Target, a thioesterase from Rhodobacterales (possibly one domain of a longer protein): MRQTQKTRSDYRAFSTLTTRWIDNDIYGHMNNAVHYQLFDTAVNGHLLEQGVLDLKLGKTVFLVVETGCQYFKELAFPDIITAGIKVSKLGTSSVTYAVGLFPGEESFAAAQGHFVHVNVNRRTRRPSELSSETIKYLNSLM
Binder, the 87-residue starting design: MTPEEIVRKFALRAAEENEAFPEVLEVQITDRPSANRFAYRIHYIREDGSRASVSGTAAISPSGILDLEWTGEDGDRQGRQINLPLQ

Folding the sequences together gives this model.
């Protein structure tokens, strides 16, 4: 069974990403590895914007465990990309996001996939429980 | 675990989680071009009961990042990037 290509209505929160000249390969198309970085930026940028993440004072941080991507259509600089995000799975110390990348006015995702965070103590790197405030916010994105 | 065992384990997991593969039989390492680069095949049973397989590649970076890629029968491209636990 082929995986269904998502539309913007499949997501809960949105942010705008720009692309960079260096993202393109010599043929003018985005290197496949860059998509993982776009997912990372979209999720963390959103969390910072919402106050869930505090880069300076937080005792915990999210570590990336896994990113997966399915590619439907080429992206490239200078595309302006809308990143759609939702929470597909929420555990005690982990969260999985579904992410979709939509260039320009496109209704269907050019690329889509998942992004897995594990919350860890900043110093020890051991898994740490998500705060109740964080869980409340993440539930609103399910 | 050896690098080959790591590649086999995570490619199998990725395949088993993928809707495109109704029944995964095994992941076979088919080549190892370098110490940290692998070729593999995912063997599976289609919904009609026939056997099929697709090819993929894997790389393990010095920092412990496993990259998996494969192309399905229809030409659909997929990838996974996994941060392996430190030893």
């Amino acid at each position: 069974m082929r995986q269904t290509q998502k539309t913007r209505s499949d997501y809960r929160a949105f942010s705008t990403l720009t692309t960079r000249w260096i993202d393109n390969d010599i043929y003018g198309h985005m290197n496949n590895a860059v998509h993982y970085q776009l997912f990372d930026t979209a999720v963390n940028g959103h969390l910072l914007e919402q106050g869930v993440l505090d880069l300076k004072l937080g005792k915990t941080v999210f570590l990336v465990v896994e990113t997966g991507c399915q590619y439907f259509k080429e992206l490239a600089f200078p595309d302006i990309i809308t990143a759609g995000i939702k929470v597909s799975k929420l555990g005690t110390s982990s969260v999985t996001y579904a992410v979709g990348l939509f260039p320009g006015e496109e209704s269907f995702a050019a690329a889509q996939g998942h992004f897995v965070h594990v919350n860890v103590n900043r110093r020890t790197r051991r898994p740490s429980e998500l705060s109740s405030e964080t869980i409340k916010y993440l539930n609103s994105l399910m | 675990m050896t690098p080959e065992e790591i590649v086999r384990k995570f490619a199998l997991r990725a395949a088993e989680e993928n809707e495109a593969f109704p029944e995964v039989l095994e992941v076979q390492i088919t080549d190892r071009p370098s110490a940290n680069r692998f070729a593999y095949r995912i063997h599976y049973i289609r919904e009609d009961g026939s056997r099929a397989s697709v090819s993929g590649t894997a790389a393990i970076s010095p920092s412990g990042i496993l990259d998996l890629e494969w192309t399905g029968e229809d030409g659909d491209r997929q990838g996974r990037q996994i941060n392996l636990p430190l030893q």

Thioesterases cut thioester bonds. The structures and the outcomes below were all computed, not measured; they are likely, but nobody has tested them.

The starting binder met the target mainly through its strand 5, which paired with a target strand. Backbone hydrogen bonds joined the binder's Arg77, Gly79, Gln81 and Asn83 to the target's Tyr71, Cys69, Thr67 and Val65, in that order. Such bonds depend little on side-chain identity, so most edits on this strand changed what surrounded the pairing, not the pairing itself.

Among the side chains, the binder's Arg77 hydrogen-bonded to the target's Asn32 and lay against Tyr71. Arg80 formed a salt bridge with the target's Glu66 and rested on His114, while its backbone bonded to Tyr36. From helix 1, Arg13 also bridged to Glu66, and Glu17 placed a like charge near that same residue. Each round below tested one or more edits on the incumbent, the best design so far.

### Round 1: p.Arg13Lys/p.Asp76Trp/p.Arg80Trp

This triple edit, in helix 1 and strand 5, was inferior by the score, so the starting design remained the incumbent. Lys13 kept the salt bridge to the target's Glu66. Trp76 spread over the target's Arg2, Tyr71 and Phe72, where Asp76 had made only slight contact with Gln70. Trp80 lay against Glu66, Gly68 and His114 but lost Arg80's salt bridge to Glu66. A neutral ring in place of a positive charge beside Glu66 may have cost more than the added contact returned, though the three edits were not separated.

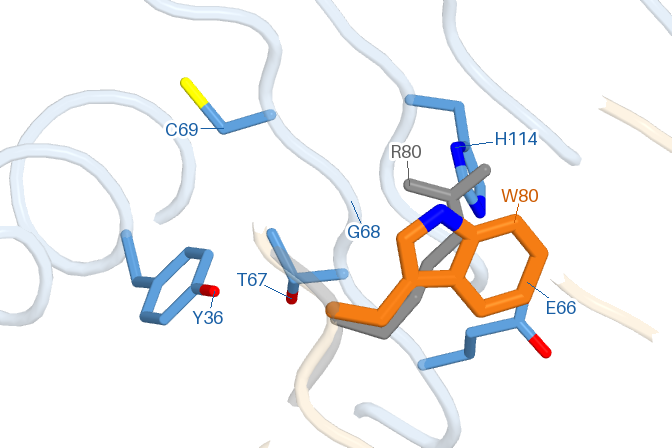
Close-up of p.Arg80Trp, with the old side chain in gray, the new one in orange and target residues, including Glu66 and His114, in blue. Here and below, any dashes link polar atoms that lie close in one sampled model; some don't hold up in repeat predictions, and the text doesn't count them.

### Round 2: p.Gln78Leu/p.Ile82Met/p.Asn83Met

With these three strand 5 edits, the design was a far poorer predicted binder, and the incumbent stood. Before the change, Gln78 rested on the target's Gln70, Ile82 touched Glu66, and the side chain of Asn83 hydrogen-bonded to the backbone of Val64. The model did not settle on a reliable placement for the new version, so its contacts cannot be read. One plausible factor is that Met83 could not replace the hydrogen bond from Asn83's polar side chain.

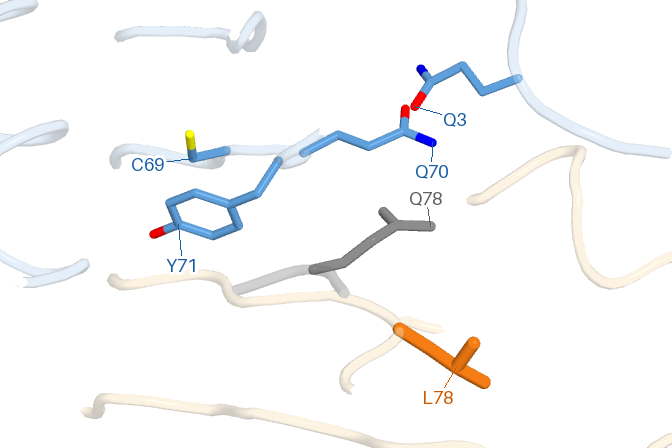
Close-up of p.Gln78Leu, laid onto the earlier design's pose, near the target's Cys69, Gln70 and Tyr71.

### Round 3: p.Gln81Arg

This single edit in the middle of strand 5 was superior by the score, and the design carrying Arg81 became the incumbent. The listed contacts were the same before and after: the residue lay against the target's Tyr36 and kept its backbone pairing with Thr67. They therefore do not explain the gain. Arginine's longer, positively charged side chain may suit the surroundings in a way that a contact list misses.

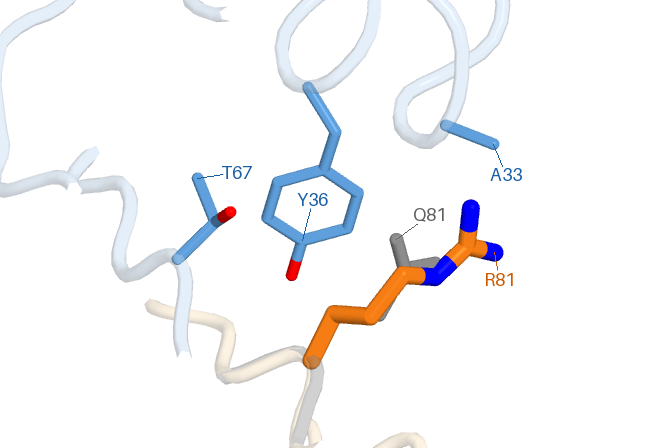
Close-up of p.Gln81Arg, with the target's Ala33, Tyr36 and Thr67.

### Round 4: p.Glu19His/p.Arg81Val

Changing a loop residue and the new Arg81 together was expected to hurt binding badly, and the incumbent was kept. His19 and its neighbor Ala20 gained backbone hydrogen bonds with the target's Met1, while Glu19's contact with Gln3 disappeared. Val81 still touched Tyr36 and still paired with Thr67. Elsewhere, the binder's Arg77 lost a salt bridge to the target's Glu74. Valine is short and uncharged, so losing arginine's reach and charge may have contributed, but the pair leaves the blame unassigned.

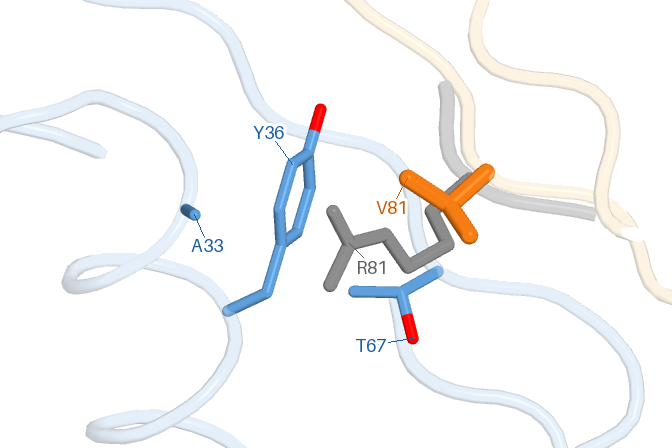
Close-up of p.Arg81Val, with the target's Ala33, Tyr36 and Thr67.

### Round 5: p.Gly79Ser

Adding a small hydroxyl side chain to strand 5 left the predicted ranking about level, so the incumbent did not change. Ser79 kept the backbone pairing with the target's Cys69 and added hydrogen bonds to Tyr36 and Tyr71. Meanwhile, Arg77 lost its salt bridge to the target's Glu74, and Arg80 lost its backbone bond to Tyr36. The new polar contacts may simply have been offset by these losses.

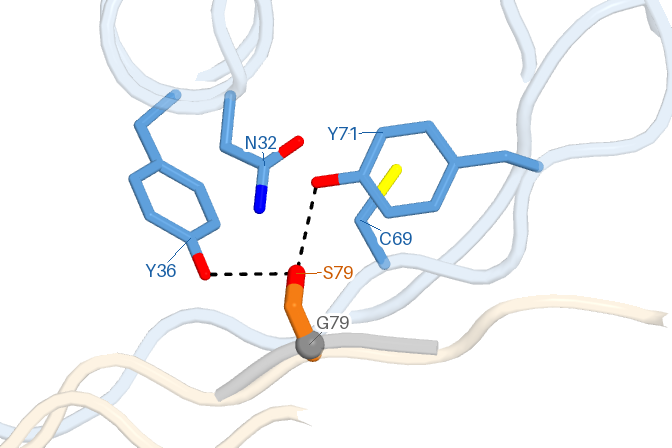
Close-up of p.Gly79Ser, with the target's Asn32, Tyr36, Cys69 and Tyr71.

### Round 6: p.Glu19Gln/p.Arg77Trp/p.Arg80Ser

This combination made a far poorer predicted binder, and the incumbent was retained. Gln19 still touched the target's Gln3. Trp77 lay against Asn32, Cys69 and Tyr71 and kept its backbone pairing with Tyr71, but Arg77's hydrogen bond to Asn32 and salt bridge to Glu74 were gone. Ser80 kept the backbone bond to Tyr36 without Arg80's contacts to Gly68 and His114. Removing two positive charges near an acidic stretch of the target is a reasonable suspect, though not an isolated one.

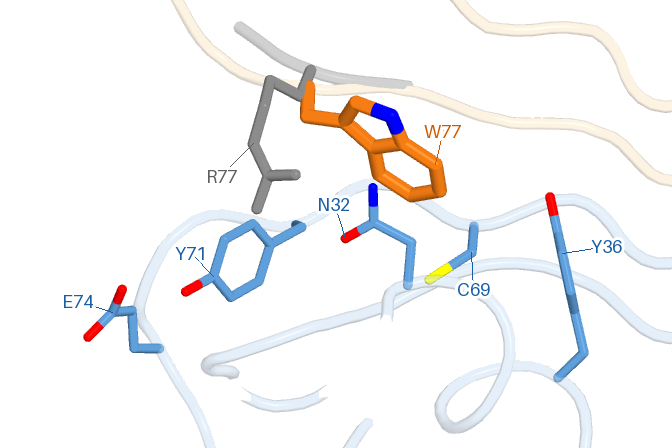
Close-up of p.Arg77Trp, with the target's Asn32, Tyr71 and Glu74.

### Round 7: p.Arg80Leu/p.Ile82Asn

The pair, both in strand 5, was inferior by the score and was not carried forward. Leu80 kept the backbone bond to the target's Tyr36 but traded contact with Gly68 and His114 for contact with Glu66. Asn82 hydrogen-bonded to Glu66, which Ile82 had only touched. Arg77's salt bridge to Glu74 was also lost. A greasy leucine is a poor chemical partner for a charged glutamate, which may be part of the reason.

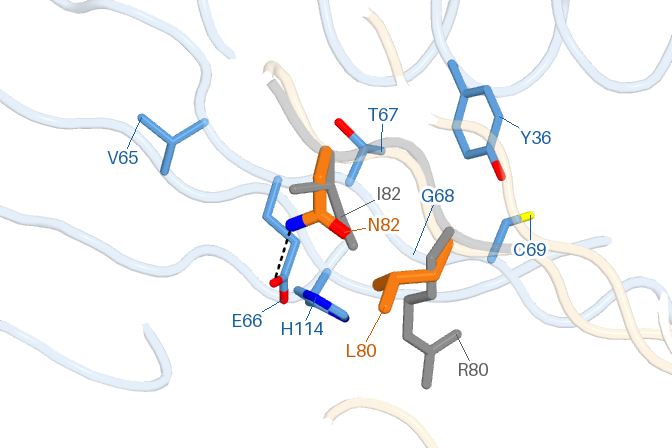
Close-up of p.Arg80Leu/p.Ile82Asn, with the target's Tyr36, Glu66 and His114.

### Round 8: p.Asp76Leu/p.Gln78Ile/p.Gly79Ser

These three strand 5 edits were expected to help, and together they formed the new incumbent. Leu76 gave up Asp76's hydrogen bond to the target's Gln70 and settled against Gln3 and Phe72. Ile78 stayed on Gln70. Ser79 again hydrogen-bonded to Tyr36 and Tyr71, and Glu19 gained hydrogen bonds to Thr4. Since p.Gly79Ser alone had been about neutral, the gain probably needed at least one of the other edits. Leucine against the aromatic Phe72 is a sensible hydrophobic match, but its share is unknown.

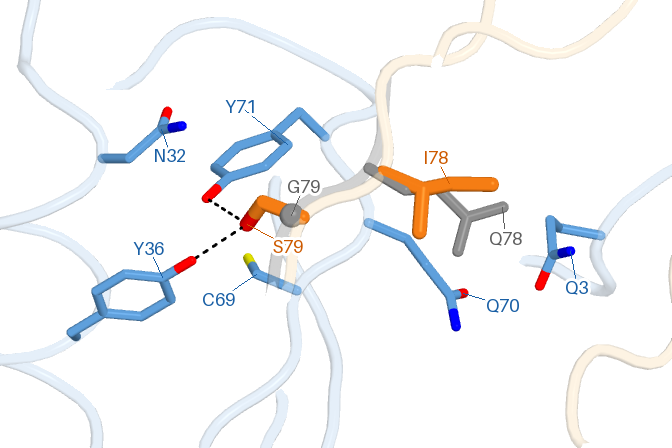
Close-up of p.Gly79Ser and p.Gln78Ile, with the target's Tyr36, Gln70 and Tyr71.

### Round 9: p.Pro3Lys/p.Glu19Pro

Against the updated incumbent, this pair was a poorer predicted binder and was set aside. Residue 3, in helix 1, had no lasting contact with the target in either form. In the loop, Glu19 had touched the target's Gln3 and hydrogen-bonded to Thr4, whereas Pro19 made only slight contact with Met1. Proline's side chain cannot form hydrogen bonds, so losing those to Thr4 may have mattered, but Lys3 changed at the same time.

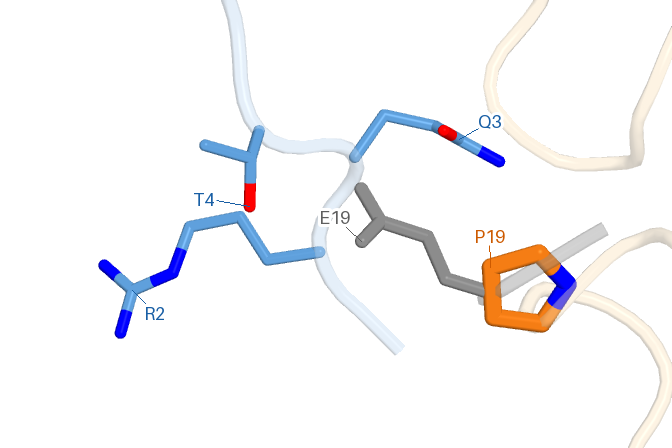
Close-up of p.Glu19Pro, with the target's Arg2, Gln3 and Thr4.

### Round 10: p.Ile78Glu

Replacing a hydrophobic side chain with a charged one here made little predicted difference, and Ile78 stayed in the incumbent. Glu78 still rested on the target's Gln70, although Glu19's hydrogen bonds to Thr4 vanished. Gln70 is polar but also has a carbon chain, so it may accept either kind of neighbor.

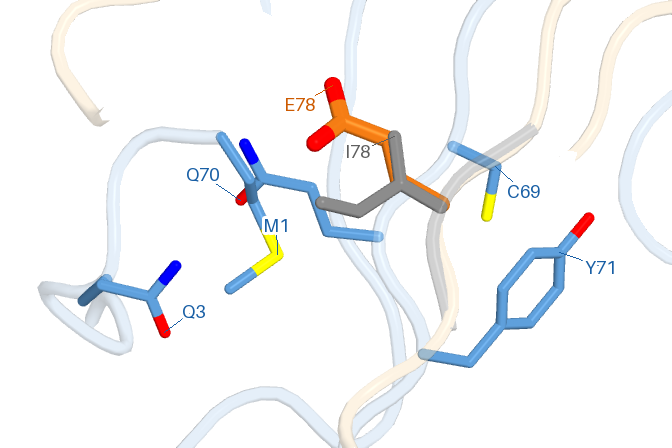
Close-up of p.Ile78Glu, with the target's Gln3, Gln70 and Tyr71.

### Round 11: p.Ile29Val

This edit in strand 1 scored about the same as the incumbent, which was left as it was. Neither Ile29 nor Val29 had a lasting contact with the target, although Ala20 now touched the target's Gln3. Both side chains are hydrophobic and differ slightly in size, so a small effect away from the interface is unsurprising.

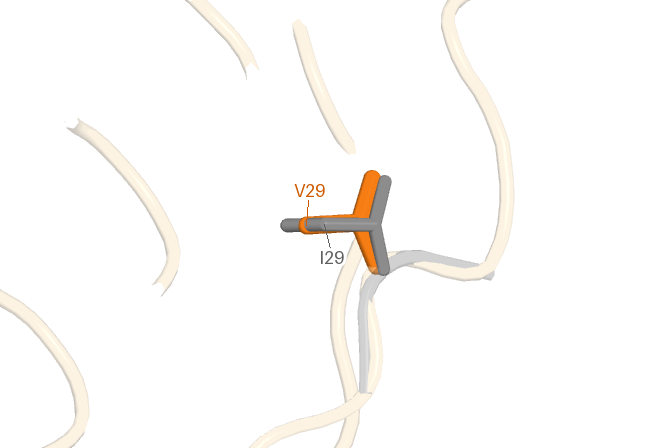
Close-up of p.Ile29Val, where no target residue is close enough to be drawn.

### Round 12: p.Glu19Pro/p.Pro85Leu

This pair of loop edits was superior by the score and was carried into the incumbent. Pro19 lost Glu19's contacts with the target's Gln3 and Thr4, but this time it formed a backbone hydrogen bond with Met1 and lay against it. Leu85 did not touch the target itself; its neighbor Leu86 now met Leu63 and Val65. Asn83 lost its side-chain bond to the backbone of Val64. The new hydrophobic contact at Leu86 may have helped, but the round cannot divide credit between the two edits.

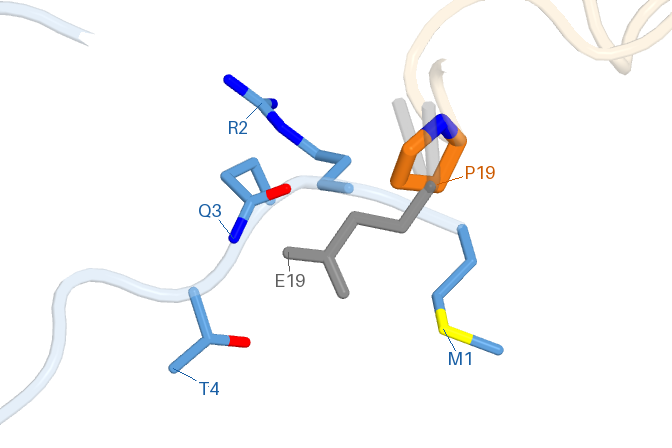
Close-up of p.Glu19Pro, with the target's Met1, Arg2, Gln3 and Thr4.

### Round 13: p.Glu17Tyr/p.Arg81Phe

Placing aromatic residues in helix 1 and strand 5 was expected to hurt severely, so the incumbent held. Tyr17 had no lasting target contact. Phe81 still lay against the target's Tyr36, added contact with Thr67 and kept its backbone pairing there. The contacts alone do not account for so large a drop. Loss of arginine's charge at position 81 is one possible cause.

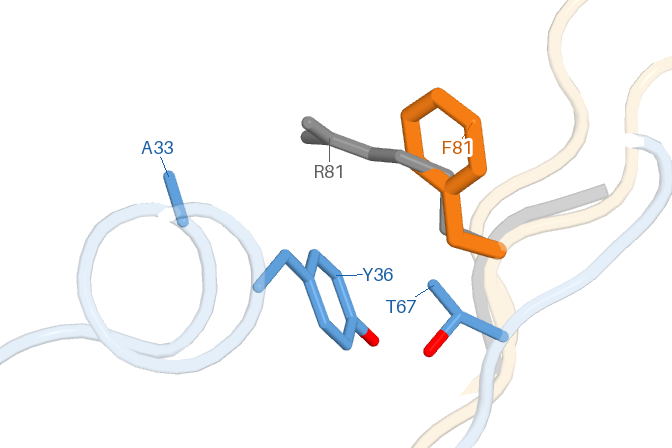
Close-up of p.Arg81Phe, with the target's Ala33, Tyr36 and Thr67.

### Round 14: p.Asp67Gly/p.Arg80Trp

The double edit gave a poorer predicted binder, and the incumbent kept both original residues. Asp67, in strand 4, had only brushed the target's Tyr36, and Gly67 did not reach the target. Trp80 covered Glu66, Gly68 and His114 but lost both the salt bridge to Glu66 and the backbone bond to Tyr36. Pro19's backbone bond to Met1 also disappeared. As in the first round, a neutral ring could not replace arginine's charge opposite Glu66, which may have contributed.

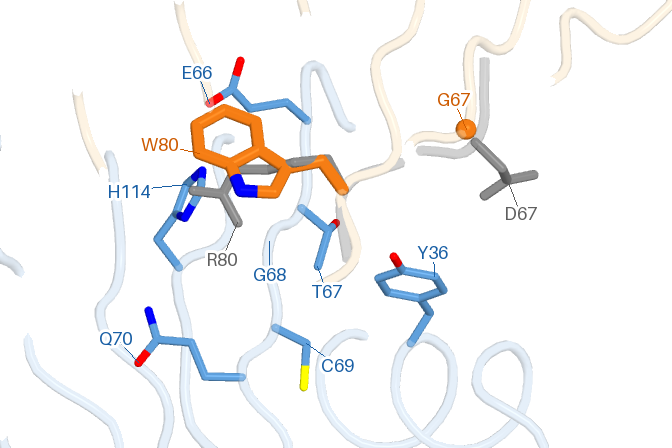
Close-up of p.Arg80Trp and p.Asp67Gly, with the target's Tyr36, Glu66 and His114.

### Round 15: p.Glu17Gln

Neutralizing this helix 1 residue had almost no predicted effect, and Glu17 remained in the incumbent. Glu17 had sat near the target's Glu66, negative beside negative, and Gln17 made only slight contact with it. Removing a like charge might be expected to help, so the level result suggests that the repulsion was weak here.

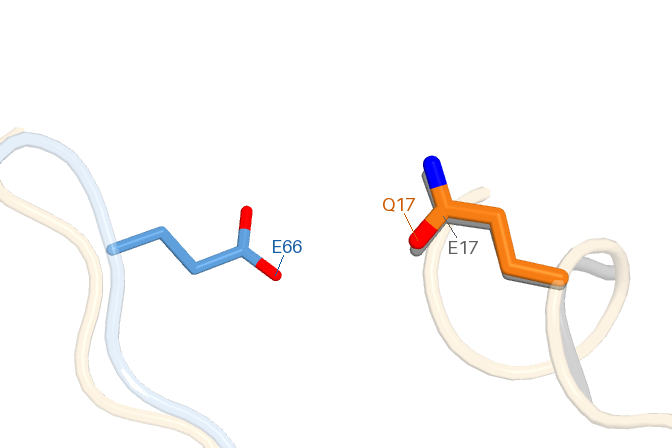
Close-up of p.Glu17Gln, with the target's Glu66.

### Round 16: p.Arg77Gln/p.Ser79Thr

Together, these strand 5 edits were inferior by the score, and neither was adopted. Gln77 kept its contact and backbone pairing with the target's Tyr71 but lost Arg77's hydrogen bond to Asn32. Thr79 retained all of Ser79's listed contacts, while Pro19's backbone bond to Met1 was lost. The shorter, neutral glutamine may have been the weaker part, although threonine's extra bulk cannot be ruled out.

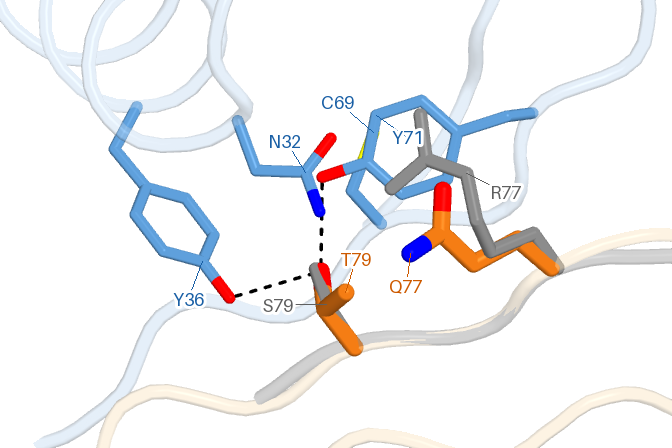
Close-up of p.Ser79Thr and p.Arg77Gln, with the target's Asn32, Tyr36 and Tyr71.

### Round 17: p.Ser79Tyr

This lone edit made a far poorer predicted binder, leaving the incumbent unchanged. Tyr79 kept its backbone pairing with the target's Cys69 and still lay against Tyr71, but Ser79's hydrogen bonds to Tyr36 and Tyr71 were gone. Tyrosine is much larger than serine, so the likely problem is bulk at a position that suits a small side chain.

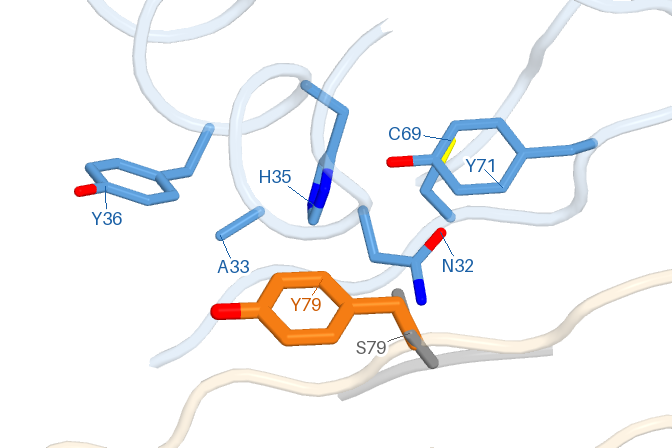
Close-up of p.Ser79Tyr, with the target's Asn32, Tyr36, Cys69 and Tyr71.

### The best design

The incumbent from round 12 finished as the overall best, far superior to the starting design by the score. It carried p.Glu19Pro/p.Asp76Leu/p.Gln78Ile/p.Gly79Ser/p.Gln81Arg/p.Pro85Leu, and its predicted interface was confident.

Final binder sequence: MTPEEIVRKFALRAAEENPAFPEVLEVQITDRPSANRFAYRIHYIREDGSRASVSGTAAISPSGILDLEWTGEDGLRISRRINLLLQ

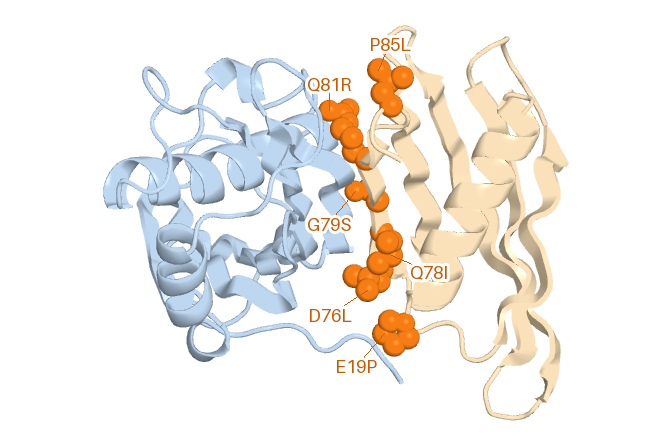
The whole final complex, with the target in pale blue, the binder in pale orange and the side chains that differ from the start shown as orange spheres.

### What this target wants from a binder

The predictions favor a binder strand that pairs with the target's Val65 to Tyr71 stretch, with side chains chosen position by position. Pairing alone was not enough, since several poor designs kept it.

Position 81 gave the clearest positive lesson: arginine beat glutamine in a direct test, and the versions with valine or phenylalanine fell far behind, though each had a companion edit. Position 79 wants a small residue. Glycine and serine were about equal when tested alone, and tyrosine was strongly disfavored.

Arginine also looks best at 77 and 80, near the target's Asn32 and Glu66. Every replacement there lost ground, but always alongside other edits. Position 78 was tolerant, with isoleucine and glutamate nearly level. Leucine at 76, against Phe72, and the loop pair Pro19 and Leu85 belonged to improved combinations, so their separate worth is unproven.

The main things to avoid are bulk at 79 and, more tentatively, giving up arginine at 77, 80 or 81 for neutral side chains, even when these make broad contact.